The target is a DUF4325 domain-containing protein.

Target sequence: MSINSPFQLGQILSLDCGHRKLYSEVIQVVTSRDLCWVRPLLLADFTQEPALIVDLRDASDLLWPTSLFRPALDTEVIDLLSQLIPKEPKVIIDQVAQQKLHEFIGQAWQTYQDGRNS

Starting nanobody, numbered sequentially along the chain: EVQLLESGGGEVQPGGSLRLSCAASGSIISRYLMSWYRQAPGKQREWVSTILTDGEILYAESVKGRFTISRDNAKNTLYLQMSSLRAEDTAVYYCARDPGGSDYPFQYFEYWGQGTLVTVKP

Predicted complex (target, then binder):
Amino acid sequence: MSINSPFQLGQILSLDCGHRKLYSEVIQVVTSRDLCWVRPLLLADFTQEPALIVDLRDASDLLWPTSLFRPALDTEVIDLLSQLIPKEPKVIIDQVAQQKLHEFIGQAWQTYQDGRNS
Amino acid sequence: EVQLLESGGGEVQPGGSLRLSCAASGSIISRYLMSWYRQAPGKQREWVSTILTDGEILYAESVKGRFTISRDNAKNTLYLQMSSLRAEDTAVYYCARDPGGSDYPFQYFEYWGQGTLVTVKP
Repeated sequence: MSINSPFQLGQILSLDCGHRKLYSEVIQVVTSRDLCWVRPLLLADFTQEPALIVDLRDASDLLWPTSLFRPALDTEVIDLLSQLIPKEPKVIIDQVAQQKLHEFIGQAWQTYQDGRNS
Repeated sequence: EVQLLESGGGEVQPGGSLRLSCAASGSIISRYLMSWYRQAPGKQREWVSTILTDGEILYAESVKGRFTISRDNAKNTLYLQMSSLRAEDTAVYYCARDPGGSDYPFQYFEYWGQGTLVTVKP
């Protein structure tokens, strides 16, 4: 008997904050805590056209509230992911990618907290 | 400065067991998410197991029932007991720690060790 999860392993999700969207792949759903474990793929900034893309595949995984993700639509990800260059898997976390992820999740968390306190 | 040092890797026959250790310095590991990851040649890093700050433990499906994560707070050391090892468990194993300091359980892994090689003979 399986427990239904809002997301499937390997599903692509988006975490939206303002004009930026973090696209990630589901690694694990932690239903007991309402958290989702994801592997970042890219950060898209839509303040301009075309969107600016930051490759986050060498940043660390993210554990984040499940309710703050939404499923990414196939139309959203096809063009964006096609812009990522195939590369050898790295052993060491890329510090530039990590800093970009940290900056984004900090802003996303602050925005969420501000919405709760208003 | 935070440092993580893995040890305990080696060669083992299929079905064998190994215990990996991650000695930490510069921080008290019980205050952080601690994880094991592994990376086989030519493959992406694979999450293996995590112990949360409150002691809840998570495992990847590929290792559930065979691997056990634990920590010894007095020794500031994270462990991974591996049993029923298979050829596909061959990889370099890394321990990792989040940055800490958050009021909410969003986390990413900032500090990583240098890794310890586990080879399970075919």

All structures and binding effects here are computed rather than measured, and may be mistaken.

The first candidate carries F109->M in the binder's CDR3, a change that seems to hurt predicted binding. F109 rests against target W37, and its backbone hydrogen-bonds to target S60 and Q98. The methionine keeps none of this and only grazes target S60 and I93. A new salt bridge from binder R45 to target D61 apparently fails to compensate, so the starting design remains the baseline.

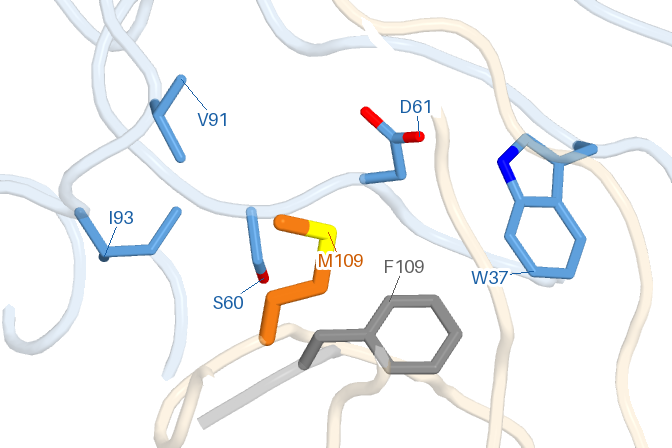
F109->M beside target W37, S60, D61 and I93, with the old side chain gray, the new one orange and target residues blue. These views use one predicted model apiece and draw its polar contacts as dashes; a bond that most other predictions lack is treated as absent in the text.

When L52->I in CDR2 and F109->L are introduced into the baseline, predicted binding is greatly weakened. Binder L52 had lain against target R33, and F109 against target W37. The candidate cannot be placed reliably on the target, so there are no new contacts to show which mutation matters more.

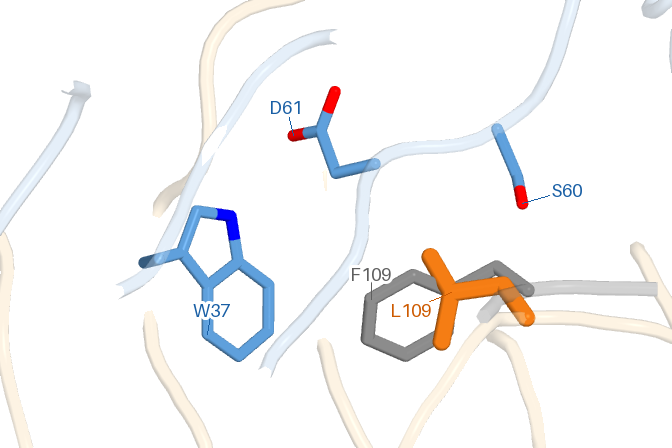
F109->L, shown with target W37, S60 and D61.

By the model's reckoning, the T50->E variant is a far weaker binder than the baseline. T50, in CDR2, sits against the ring of target W37. No dependable binding pose emerges for the mutant, but burying a charge beside that largely nonpolar surface would plausibly be costly.

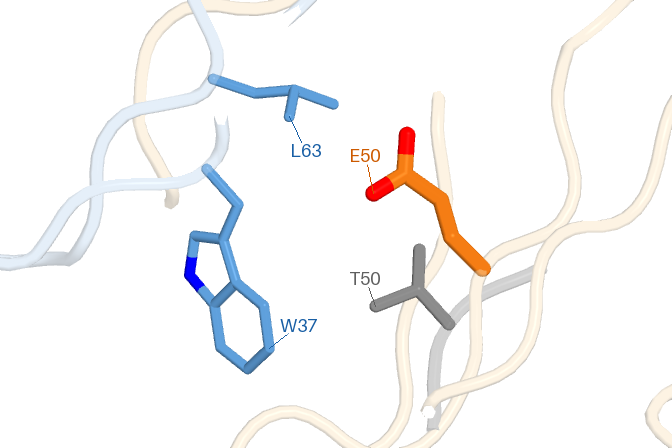
T50->E, shown with target W37 and L63.

The predicted affinity conferred by L33->W in CDR1 together with L52->G trails that of the baseline by a wide margin. Binder L33 had only brushed target L63, while L52 met target R33. One mutation adds bulk and the other removes a side chain. Either could be responsible, and the modelled complex is too uncertain to tell.

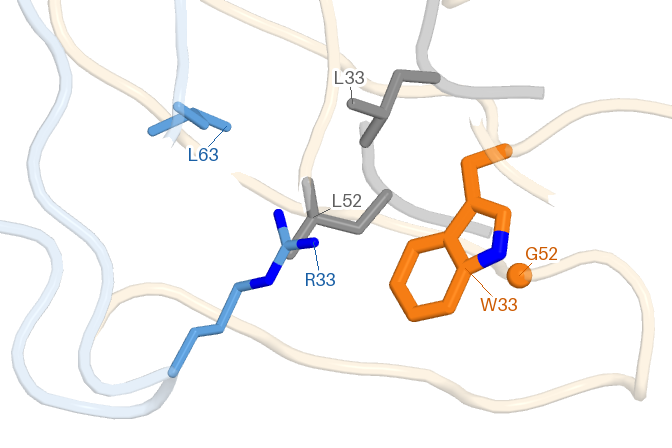
L33->W and L52->G near target R33 and L63.

Once L52->V and L58->I are made, the binder is expected to hold the target much more loosely. These CDR2 leucines had covered target R33, V30 and W37, and the candidate has no well-defined pose. Both replacements are hydrophobic but branch closer to the backbone, which suggests that shape matters on this patch.

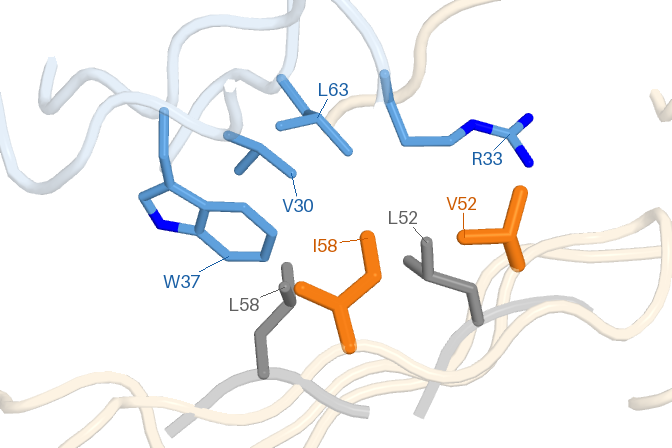
L52->V and L58->I among target V30, R33, W37 and L63.

With L52->F in place, the binder is predicted to outbind the baseline by a large margin. The phenylalanine keeps the contact with target R33 and also reaches target L63, probably because its broad ring fills space that leucine leaves open. In the framework, binder R45 gains a salt bridge to target D61 and settles against target R39 despite their like charges. This candidate becomes the baseline.

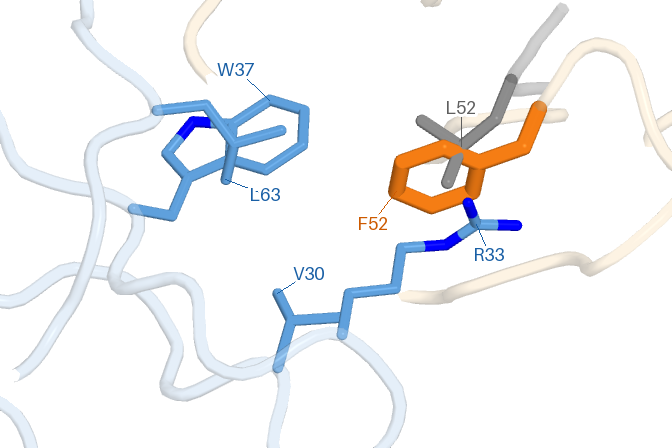
L52->F among target V30, R33, W37 and L63.

The combination of D54->E in CDR2 and F109->K seems to hurt predicted binding badly. Glutamate preserves the salt bridge that D54 makes with target R33. Lysine, however, gives up the contacts of F109 with target W37, S60 and Q98 and finds no lasting partner, while binder Y108 slips off target I105. The charge at 109 is the likelier cause, though it is not tested alone.

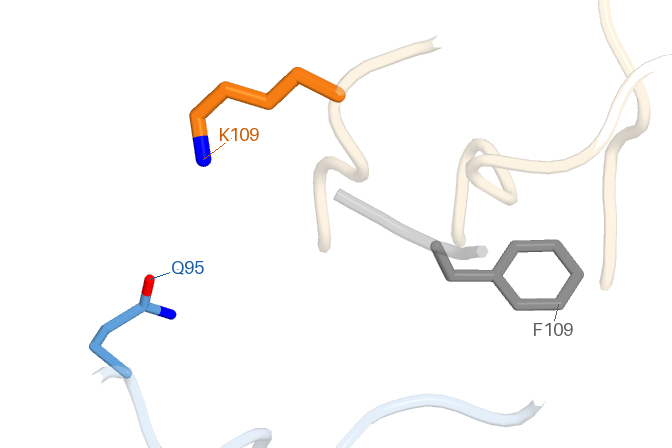
F109->K near target Q95, with the old binder laid onto the new pose.

When T50->W and Q107->S enter the baseline, modelled binding is sharply weakened. The tryptophan touches target L63 as well as W37, and the serine in CDR3 retains the backbone hydrogen bond to target L63. Elsewhere, binder Y37 loses its hydrogen bond to target D61. The bulky ring may disturb its neighbours, but the contacts hardly explain so large a drop.

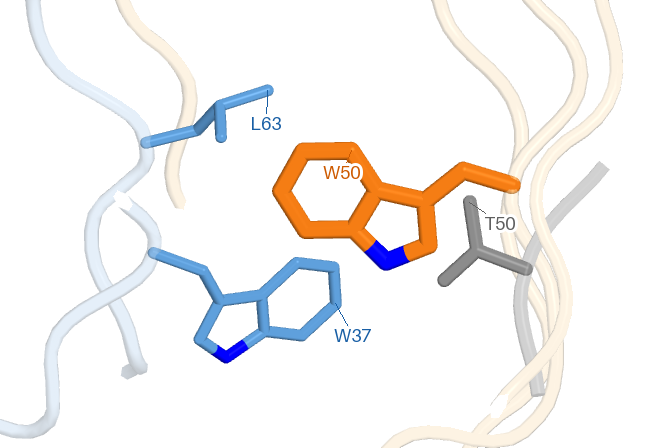
T50->W beside target W37 and L63.

By the model's reckoning, the variant with F106->E and Y108->N is a much weaker binder than the baseline. In CDR3, F106 had nestled among target W64, I105 and W109, and Y108 had lain against target H102 and I105, hydrogen-bonding to the histidine. The glutamate makes no persistent contact, and the asparagine only skims target Q98 and H102. Smaller polar groups appear to leave this hydrophobic surface uncovered.

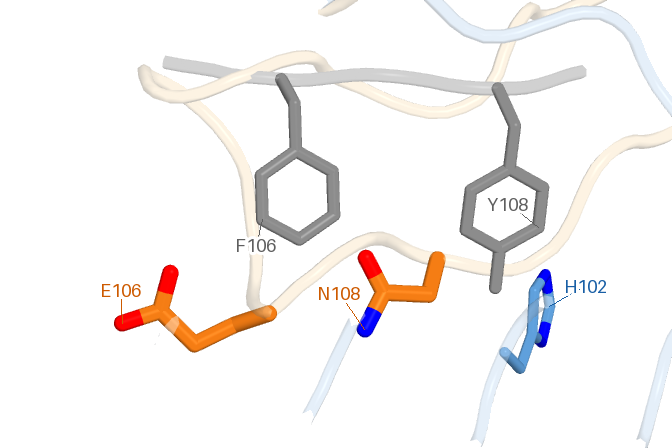
F106->E and Y108->N near target H102, with the old binder superimposed on the new pose.

The computed affinity conferred by Y104->E and E110->D, both in CDR3, trails that of the baseline. Binder position 104 loses its aromatic contact with target W109. The aspartate forms a hydrogen bond to target Q98, which E110 only brushes in this baseline, but the exchange seems unfavourable overall.

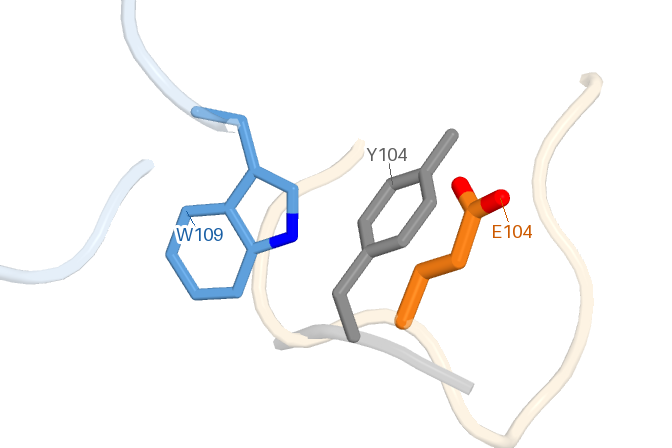
Y104->E beside target W109.

Once Y108->F and F109->M are made, the binder is predicted to grip the target more tightly. Without its hydroxyl, residue 108 gives up the hydrogen bond to target H102, but it stays against H102 and I105 and adds target L62 and L101. Binder M109 lies against target W37 and D61 and pairs its backbone with that of D61. Binder L33 and Y37 also gain contacts with target W37, as does F52 with target V30.

Methionine alone was unfavourable in the starting design, so its fit probably depends on its surroundings, perhaps F108 or F52. Both mutations join the baseline.

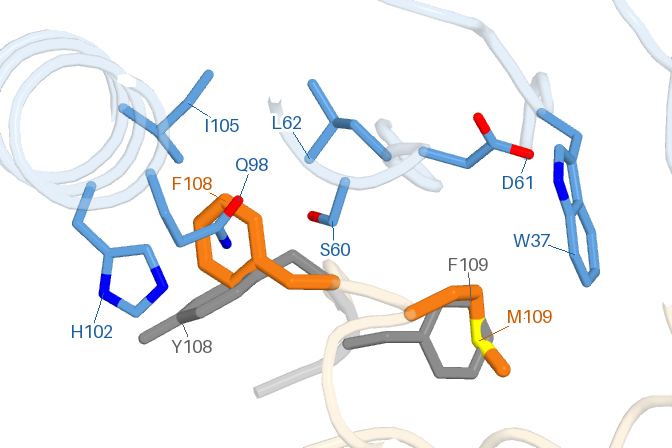
Y108->F and F109->M among target W37, D61, L62, H102 and I105.

With L33->Y and P99->S in place, the modelled binder appears to outbind the baseline. Binder residue 33 trades contact with target W37 for target L63, and binder P105 gains contact with target P65. Neither proline nor serine at 99 engages the target consistently, so any effect there is presumably on the shape of CDR3. The contributions cannot be separated, and both mutations are carried forward.

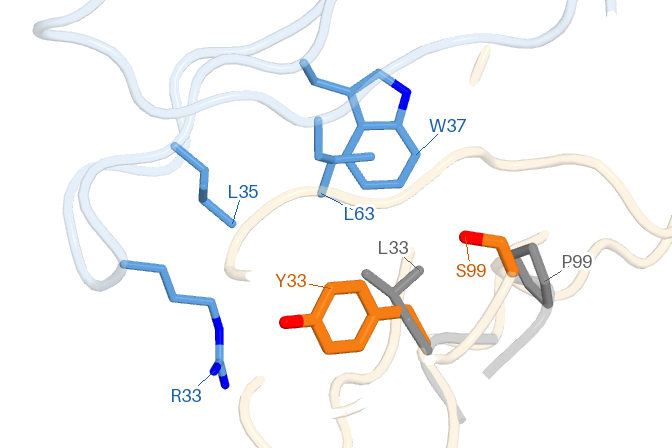
L33->Y and P99->S, shown with target R33, L35, W37 and L63.

The F106->Y change seems to do essentially nothing to predicted binding. Either ring sits among target W64, I105 and W109, and the added hydroxyl gains no hydrogen bond to the target. The ring itself appears to be what counts, and the baseline keeps F106.

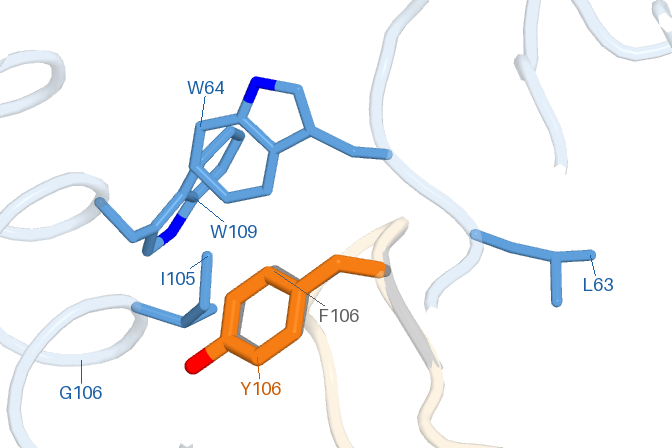
F106->Y among target W64, I105 and W109.

When E56->L in CDR2 is introduced along with F106->Y, predicted binding is weakened. E56 had hydrogen-bonded to target S32 and formed a salt bridge with target R33. Leucine merely leans on that arginine, and binder F52 loses its own contact with it. Since F106->Y alone is neutral and again keeps its contacts, the loss points to position 56.

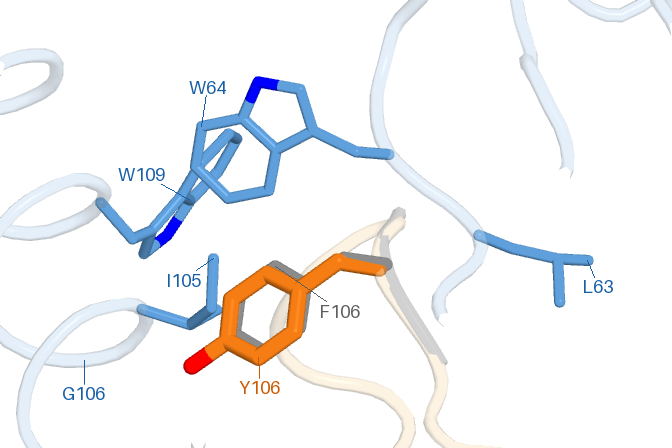
F106->Y, shown with target L63, W64, I105, G106 and W109.

By the model's reckoning, the candidate with S35->G in CDR1 and Q107->M binds far more weakly than the baseline. Glycine loses the serine's faint contact with target W37, while methionine keeps the backbone bond to target L63. Other losses are indirect, as binder F52 leaves target V30 and M109 no longer rests on target D61 and L63. This suggests a shift in how the binder sits, which either mutation could cause.

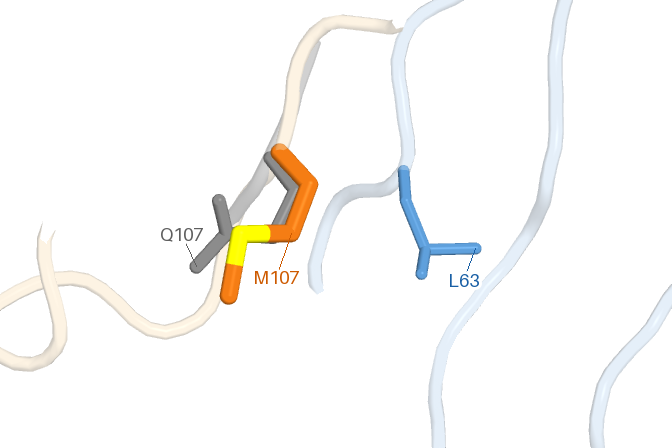
Q107->M beside target L63.

The expected affinity conferred by E110->D alone falls far below that of the baseline. In this baseline, E110 hydrogen-bonds to target Q98 and H102. Aspartate has the same charge but is one carbon shorter and holds neither, so reach seems to matter in this arrangement of the loop. Binder Y37, F52 and Y94 also lose contacts with target W37, V30 and V91, respectively.

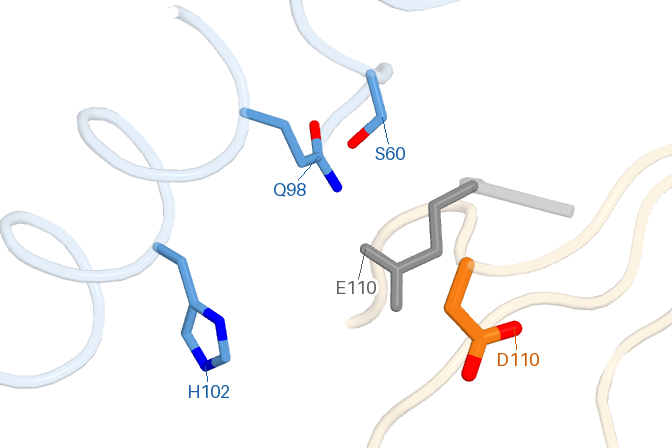
E110->D near target S60, Q98 and H102.

Once Q107->F is made, the binder is predicted to bind much more loosely. The new ring occupies the pocket of target L62, L101, H102 and I105, where binder F108 sits in the baseline. The backbone bond to target L63 passes from binder residue 107 to F106, which leaves target I105, and F108 now pairs with target D61. CDR3 appears to slide by one residue, so a good-looking new contact displaces its neighbours.

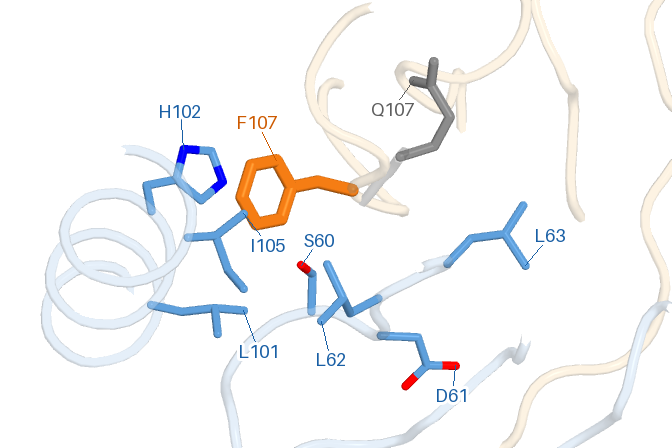
Q107->F among target D61, L62, L63, L101, H102 and I105.

With P105->W and F108->Q in place, the modelled binder appears to underperform the baseline severely. Where P105 met target P65 and W109, the tryptophan takes target W64, I105 and W109, and binder F106 loses the first two of these. The glutamine leaves the hydrophobic pocket of F108 for target W37, D61 and L63, the baseline partners of M109. This again looks like a slipped loop, though neither mutation can be singled out.

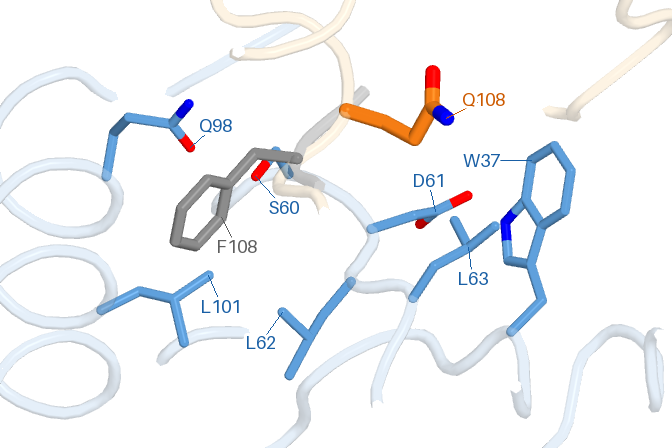
F108->Q among target W37, S60, D61, L62, L63 and L101.

The best design of the series carries L33->Y, L52->F, P99->S, Y108->F and F109->M. It is predicted to bind far better than the starting nanobody, and its interface is modelled with confidence.

Final sequence: EVQLLESGGGEVQPGGSLRLSCAASGSIISRYYMSWYRQAPGKQREWVSTIFTDGEILYAESVKGRFTISRDNAKNTLYLQMSSLRAEDTAVYYCARDSGGSDYPFQFMEYWGQGTLVTVKP

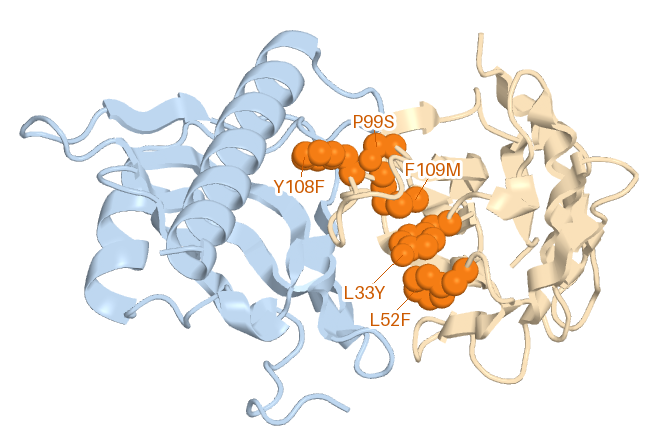
The whole final complex, with the target pale blue, the binder pale orange and side chains that differ from the start as orange spheres.

Against this target, the predictions favor a CDR3 held in register, with the backbones of binder Q107 and M109 paired to target L63 and D61. Position 106 suits phenylalanine or tyrosine against target W64, I105 and W109, with binder Y104 and P105 covering the same area. Phenylalanine at 108 fills the pocket around target L62 and L101, and is favored together with methionine at 109. Glutamate at 110 supplies the reach to target Q98 and H102.

In CDR2, the predictions favor a small, uncharged threonine at 50 against target W37, phenylalanine at 52 against target V30 and R33, and acidic residues at 54 and 56 facing that arginine. Tyrosine at 33 in CDR1 is favored when paired with serine at 99. Framework residues Y37, R45 and W47 also line the interface, although no candidate varies them.

The changes to avoid are a charge at binder position 50, polar or charged replacements for the CDR3 aromatics, loss of the acid at 56 and a shorter acid at 110. Extra aromatic rings at 105 or 107 also look risky, since they seem to compete for sites that their neighbours already fill.